Researcher: The target is phosphonoacetate hydrolase from Oceanospirillaceae, or possibly one domain of it: MSKGHAKHQERHHGLSQFGKDLIRRCGSKCELCEAHGVKLTVYEVPPIESDPNYDQCLMLCETCTGQLDKPRTIEPSYWHFLASTMWSDLAPVKIISIALLQHLSVKEDWAAGLLEQVYIDQEEQVWLDQIDLF

The starting design is a 70-residue minibinder: QNEEELNEDLEEFLESVYELLEDGESIENVIMYIYWYLDYNEFDEEIKEKFKSKGLELIYKYLYEKALNQ

The predicted pose of the binder on its target:
């Protein structure tokens, strides 16, 4: 078994270990759009490191992950809920929300307006600067 | 598929289901965990059905025992 294969198995197992705690945290709702009764998957807010980090993980529905994974398909009107999630006490929710607002703000006045109101501390800005999703 | 590895996985999975029940998690959350776990690990359909059956059986057993103690 190659070193690359063994590392992939360790990482996958590490993320699997988070599942119980992530389900407790999300309460069976998408942690961005709050959709209920839908399939949820683990989404890792970048940067993606060799070891998985629980504090970078989100439980998201396929509508949210579908647009995050294919930014050219982003429908700006779907993301109006970022006005709420940008204030989240859950760091990965807050950080991905602000990253999305920055992306949307190029063409969307409402997103630019929200960014004028957000408070980001030094650690949050360091994380935000490392996100390269869009 | 190593049978010993699958048995260890099943035990770990059922322990997680039981812990969620004992922690007082809603049945909805416990069911969500079961389906998430099966999807994430990409098991063969026969293995998925075995794990799901055992997980659901544990939920029913738990609920039945709680109903008897009311």
């Amino acid at each position: 078994m190659s070193k690359g294969h063994a590392k992939h198995q360790e990482r996958h197992h590490g993320l699997s270990q988070f599942g119980k705690d992530l389900i407790r945290r999300c309460g069976s709702k998408c942690e961005l759009c709050e959709a209920h009764g839908v399939k949820l998957t683990v989404y890792e807010v970048p940067p993606i490191e060799s070891d998985p980090n629980y504090d970078q993980c989100l439980m998201l529905c396929e509508t949210c992950t579908g647009q995050l994974d294919k930014p050219r398909t982003i429908e700006p009107s779907y993301w109006h809920f970022l006005a709420s999630t940008m204030w989240s006490d859950l760091a990965p929710v807050k950080i991905i929300s602000i990253a999305l607002l920055q992306h949307l703000s190029v063409k969307e006045d409402w997103a630019a307006g929200l960014l004028e109101q957000v408070y980001i501390d030094q650690e949050e800005q360091v994380w935000l600067d490392q996100i390269d999703l869009f | 598929q190593n049978e010993e590895e699958l048995n260890e996985d099943l035990e770990e999975f059922l322990e997680s289901v039981y812990e969620l029940l004992e922690d007082g998690e809603s049945i909805e959350n416990v069911i969500m965990y079961i389906y998430w776990y099966l999807d994430y690990n990409e098991f063969d359909e026969e293995i998925k059905e075995k794990f799901k059956s055992k997980g659901l059986e544990l939920i029913y057993k738990y609920l039945y025992e709680k109903a008897l103690n009311q």

Where do they meet?

Modeller: Mainly along the target's helical stretch from H12 to R24, with nearby loop residues such as G27, S28 and K39 and the strand residues V42 and M59. The binder uses its first two helices and the loop between them. All structures and binding outcomes here are computed, not measured.

Researcher: True or false: changing the binder's loop with E25Y strengthens binding.

Modeller: False; predicted binding is far weaker. E25 lies against the target's R24, and with tyrosine no reliable pose emerges. A bulky, uncharged ring may be a poor partner for that arginine. The starting design stays as the baseline.

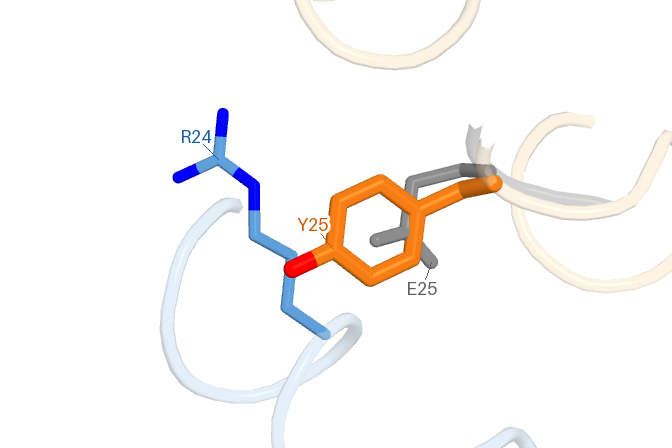
E25Y overlaid on the earlier pose near the target's R24, with the old side chain gray, the new one orange and target residues blue. In every panel, a dashed line is a polar contact in that particular model; the text counts only contacts that most of the models share.

Researcher: Should Y40F, in the second helix, bind worse than the baseline?

Modeller: No, it should bind better, and it becomes the baseline. Phenylalanine keeps the packing against the target's H12, L15 and S16 and the hydrogen bond from its own backbone to H12. Tyrosine's bond to the H12 backbone goes, so that bond seems dispensable.

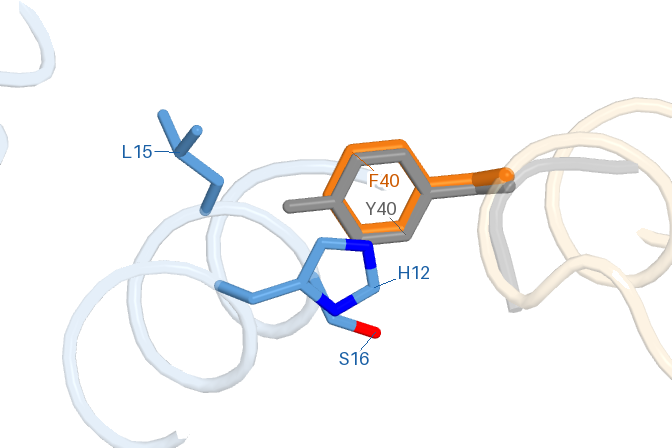
Y40F with the target's H12, L15 and S16.

Researcher: Characterise the effect of M32F with Y37R, both in the second helix.

Modeller: Strongly unfavourable in the prediction. F32 keeps methionine's contacts with the target's I23 and S28 and adds L40. R37 hydrogen-bonds to the target's S16, which tyrosine only grazes, but the binder's W36 loses its contact with that serine. The new contacts may come at the expense of the tryptophan's fit.

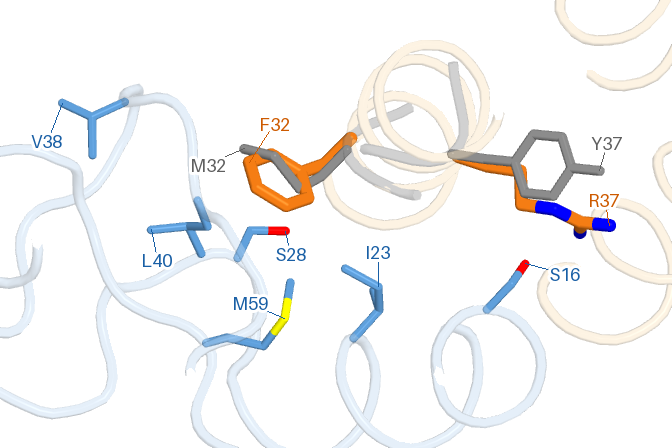
M32F and Y37R with target residues including S16, I23, S28 and L40.

Researcher: Does D39L with F40Y retain, exceed or fall short of the baseline's binding?

Modeller: It is predicted to fall far short, with no dependable pose. Leucine cannot make the salt bridge between the binder's D39 and the target's K39. Tyrosine at 40 holds a pose in the starting design, so leucine is the likelier cause.

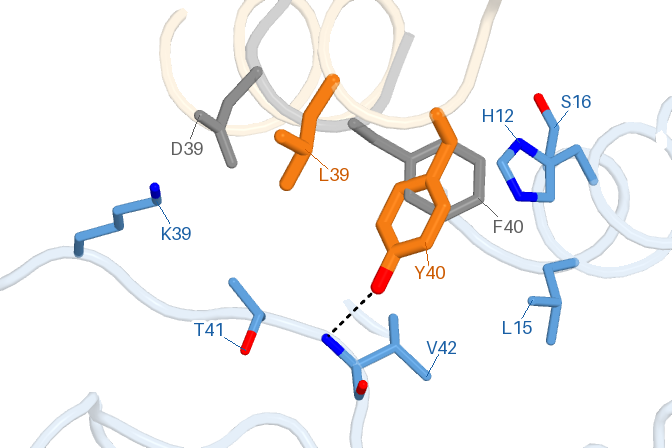
D39L and F40Y with target residues including H12, L15, S16 and K39.

Researcher: Should I expect M32A to boost binding?

Modeller: No, expect about the same binding. Alanine still touches the target's S28 but loses I23, which suggests the long methionine adds little. The baseline keeps M32.

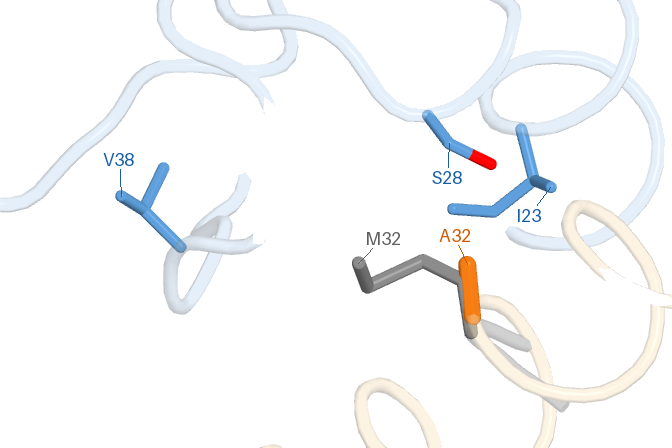
M32A with the target's I23, S28 and V38.

Researcher: Is E25D with Y37N a downgrade?

Modeller: Yes, a large predicted downgrade. D25 preserves the packing and salt bridge that glutamate has with the target's R24 in this baseline, and N37 gives up only a faint touch on the target's S16. These contacts don't explain such a drop.

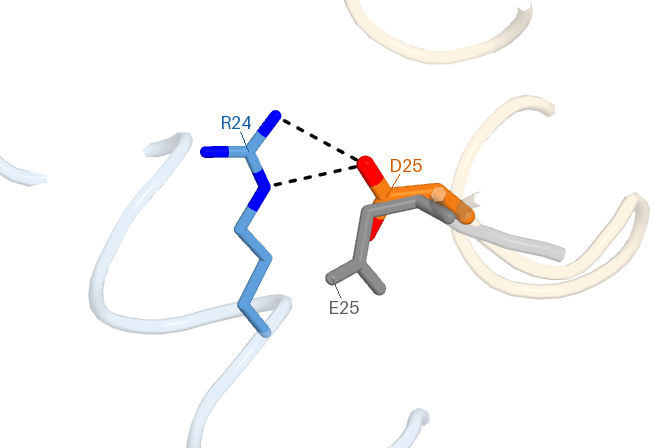
E25D with the target's R24.

Researcher: True or false: D39G with F40Q strengthens binding.

Modeller: False; modelled binding is much weaker, and the pose is uncertain. Glycine removes the partner for the target's K39 and tends to loosen helices, while glutamine replaces the ring lying on the target's H12, L15 and S16. Either could be responsible.

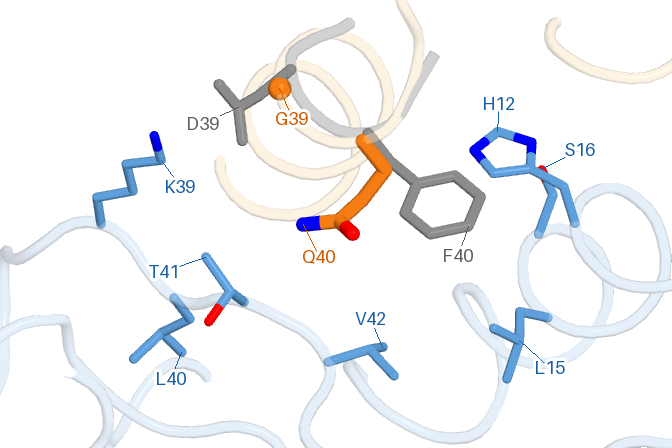
D39G and F40Q overlaid on the earlier pose, with target residues including H12, L15, S16 and K39.

Researcher: Should N29V with N41H, toward opposite ends of the second helix, bind worse?

Modeller: No, it should bind better, and both changes enter the baseline. V29 stays against the target's G27 but drops asparagine's hydrogen bond to S28. H41 hydrogen-bonds to the target's S16, where N41 only brushes H12 and S16. The binder's W36 also reaches the target's I23. The helix may sit more snugly, though neither change can take the credit alone.

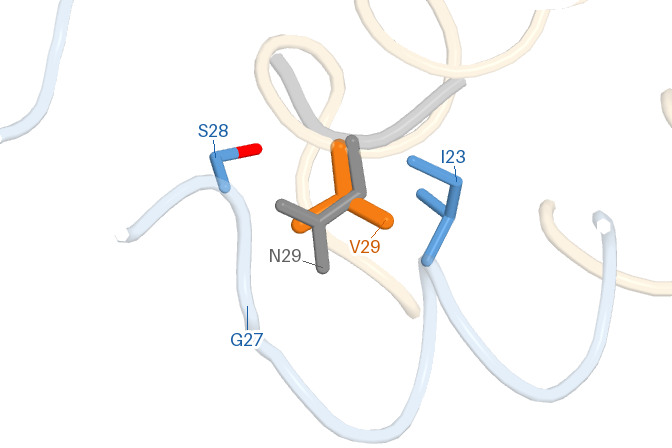
N29V with the target's I23, G27 and S28.

Researcher: What is the effect of S16N with L20T, in the first helix?

Modeller: Unfavourable: predicted binding suffers. N16 rests on the target's K20 as serine does. L20 lies against the target's K20 and R24, which the shorter threonine hardly reaches. Those long side chains offer hydrocarbon surface, and losing leucine's cover may be the cost, even though the binder's D23 gains packing on R24.

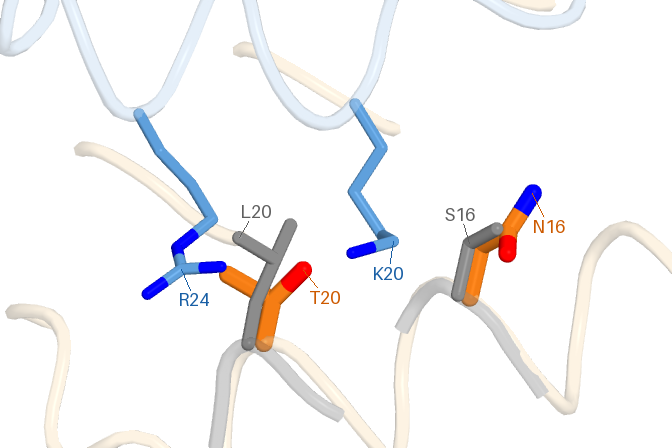
S16N and L20T with the target's K20 and R24.

Researcher: Does V29I with Y33Q, in the second helix, retain, exceed or fall short of the baseline?

Modeller: It falls far short in the model, with no trustworthy pose. Y33 covers the target's G19, K20 and I23, and glycine leaves room for a flat ring that glutamine may fill poorly. Isoleucine could also crowd the target's G27, where valine sits.

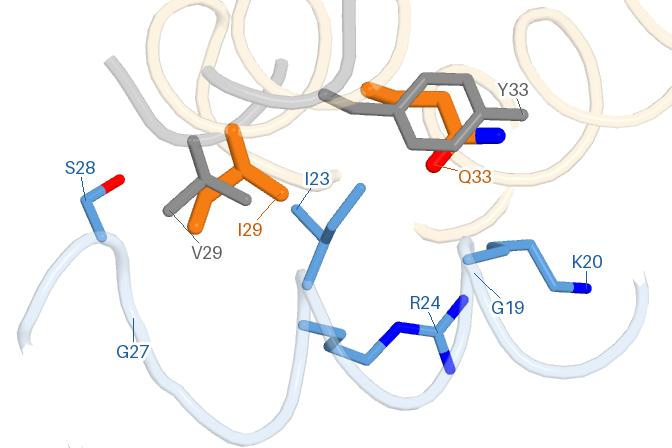
V29I and Y33Q with target residues including G19, K20, I23 and G27.

Researcher: Should I expect a boost from D39Q with F40W?

Modeller: No, expect a decline. W40 keeps phenylalanine's contacts, adds hydrogen bonds to the target's H12 and reaches V42. Q39 touches the target's K39 without aspartate's salt bridge. The lost charge or the larger ring may be the cost; extra contacts alone don't make a better design.

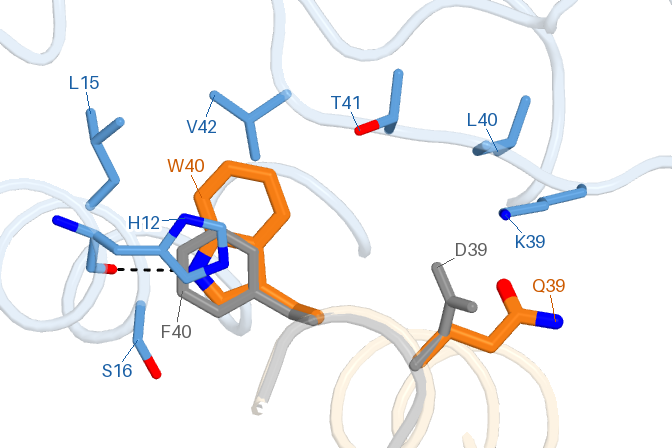
D39Q and F40W with target residues including H12, L15, K39 and V42.

Researcher: Is S16N with M32A a downgrade?

Modeller: No, a predicted upgrade, and both changes join the baseline. N16 keeps the contact with the target's K20, A32 meets the target's I23 and S28 as methionine does, and the binder's D39 gains packing on the target's K39. Such similar contacts leave the gain largely unexplained. M32A alone is neutral on an earlier baseline, so N16 or the combination may matter. This also points to L20T as the problem in the other S16N mutant.

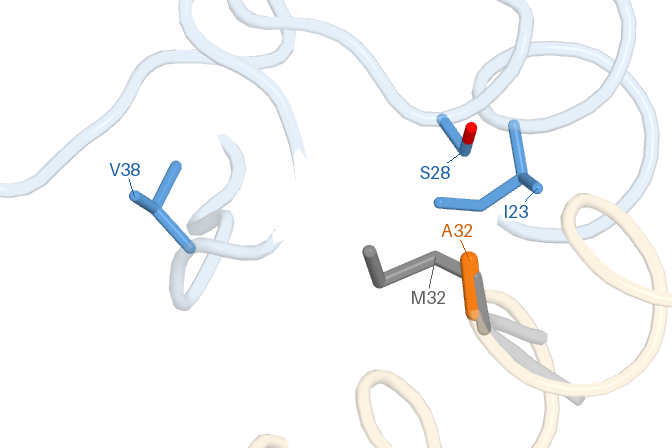
M32A with the target's I23, S28 and V38.

Researcher: True or false: I27A with D39N, in the second helix, strengthens binding.

Modeller: False; predicted binding is essentially unchanged, and neither change is kept. Binder position 27 has no lasting target contact either way. N39 lies on the target's K39 like D39, which has no salt bridge in this baseline, so charge there seems optional. The binder's E25 loses its salt bridge to the target's R24 without evident net cost.

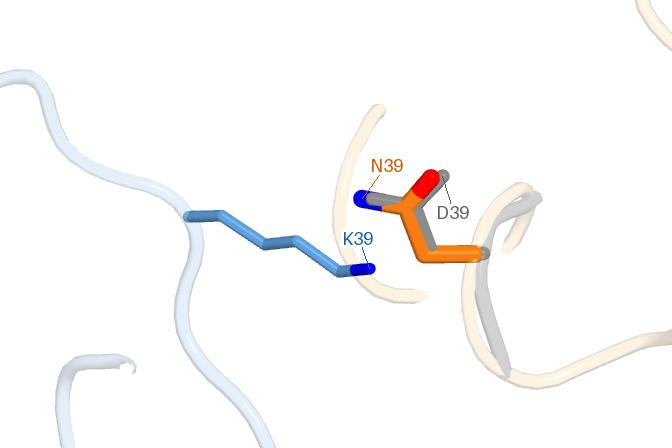
D39N with the target's K39.

Researcher: Should N16L with E28D bind worse?

Modeller: Yes, it should be far worse. L16 loses asparagine's contact with the target's K20. In the second helix, E28 skims the target's S28 and H36, and D28 only S28. The binder's E12 also loses its hydrogen bond to the target's Q17, and its L20 leaves the target's R24, suggesting that the first helix shifts away.

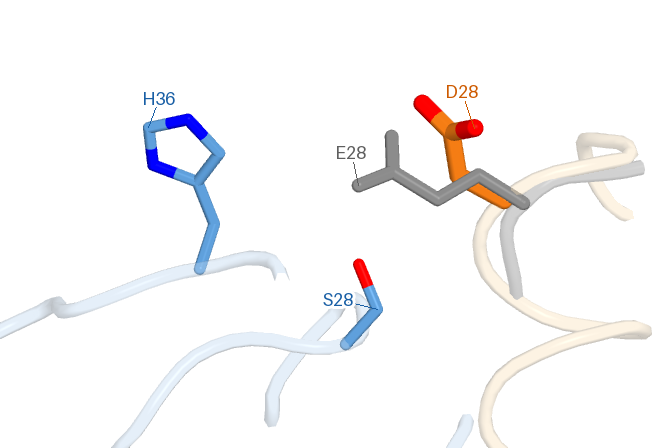
E28D with the target's S28 and H36.

Researcher: Characterise the effect of Y37D with F40K.

Modeller: Very unfavourable in the prediction, with no settled pose. Y37 has only slight contact with the target's S16, whereas F40 covers H12, L15 and S16. Two aromatic rings become charged groups, which may be costly to bury there.

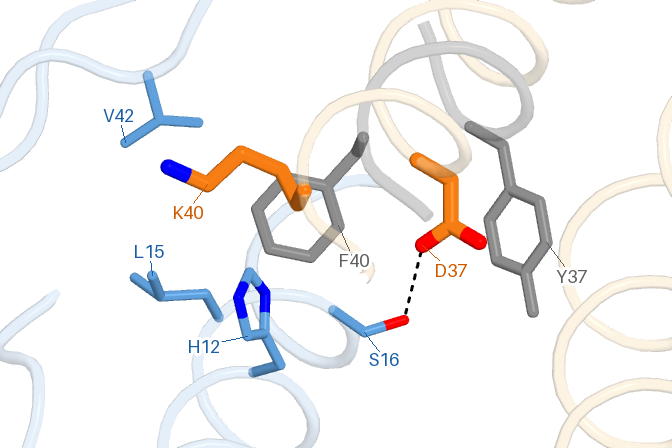
Y37D and F40K with the target's H12, L15, S16 and V42.

Researcher: Does L20W with W36I retain, exceed or fall short of the baseline?

Modeller: It is predicted to fall well short, and no convincing pose appears. W36 spans the target's S16, G19, I23, V42 and M59, probably too broad a surface for isoleucine. Tryptophan at 20 may also be too bulky for leucine's place against the target's K20 and R24.

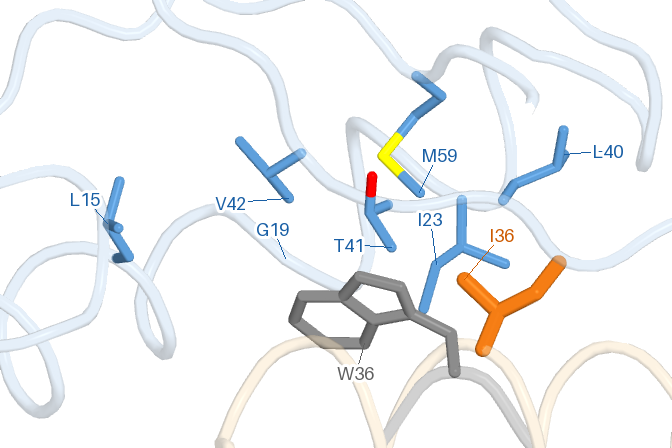
W36I with target residues including G19, I23, V42 and M59.

Researcher: Should I expect E25Q with W36V to boost binding?

Modeller: No, expect a steep decline. Q25 loses the salt bridge and most contact with the target's R24. Of tryptophan's partners, V36 keeps only I23 and M59. The binder's A32, D39 and F40 lose packing on the target's S28, K39 and H12 respectively, although its N16 gains a hydrogen bond to the target's K20. The large ring may help seat the whole helix.

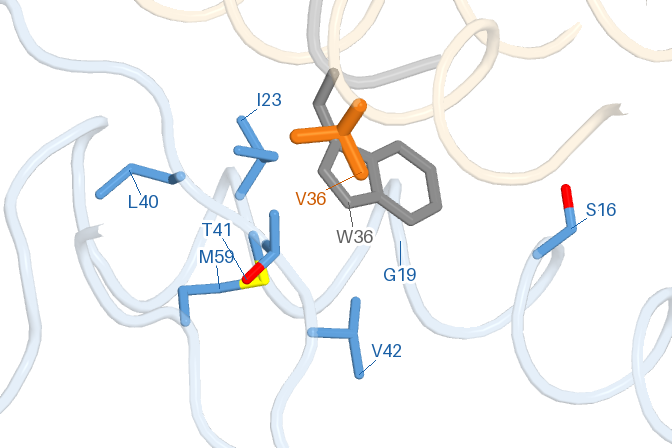
W36V with target residues including S16, G19, I23, V42 and M59.

Researcher: Is E12R with F40A a downgrade?

Modeller: Yes, a large one in the model. In the first helix, R12 loses glutamate's hydrogen bond to the target's Q17. A40 keeps its backbone bond to the target's H12 but none of the ring's packing, and the binder's H41 loses its bond to the target's S16. Both helices lose contacts, so the blame can't be divided.

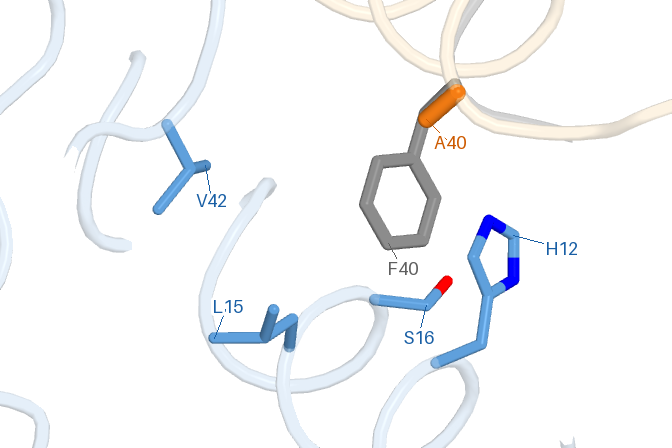
F40A with the target's H12, L15, S16 and V42.

Researcher: Which design is best overall?

Modeller: The one carrying S16N, N29V, M32A, Y40F and N41H. It has a confidently modelled interface and is predicted to bind far better than the starting design: QNEEELNEDLEEFLENVYELLEDGESIEVVIAYIYWYLDFHEFDEEIKEKFKSKGLELIYKYLYEKALNQ

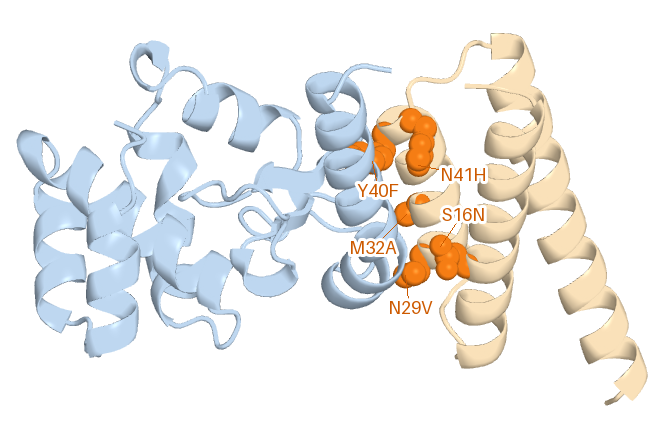
The final complex, with the target pale blue, the binder pale orange and side chains that differ from the start as orange spheres.

Researcher: What does this target want from a binder?

Modeller: The predictions favour a row of aromatic rings on the binder's second helix: Y33 over the target's G19, K20 and I23, W36 reaching across to V42 and M59, and F40 on H12, L15 and S16. Around them, they favour compact V29 and A32 near the target's G27 and S28, aspartate or asparagine at 39 beside its K39, and H41 bonding to its S16.

On the first helix and loop, they favour E12 for the target's Q17, N16 and L20 against its K20, and acidic E19, D23 and E25 facing its K20 and R24.

They argue against tyrosine at binder position 25, leucine at 39, and small or polar replacements for the three rings. Mutants replacing Y37 also fare badly, despite its slight contact. Most of this evidence comes from paired changes, so the overall pattern is firmer than the case for any single residue.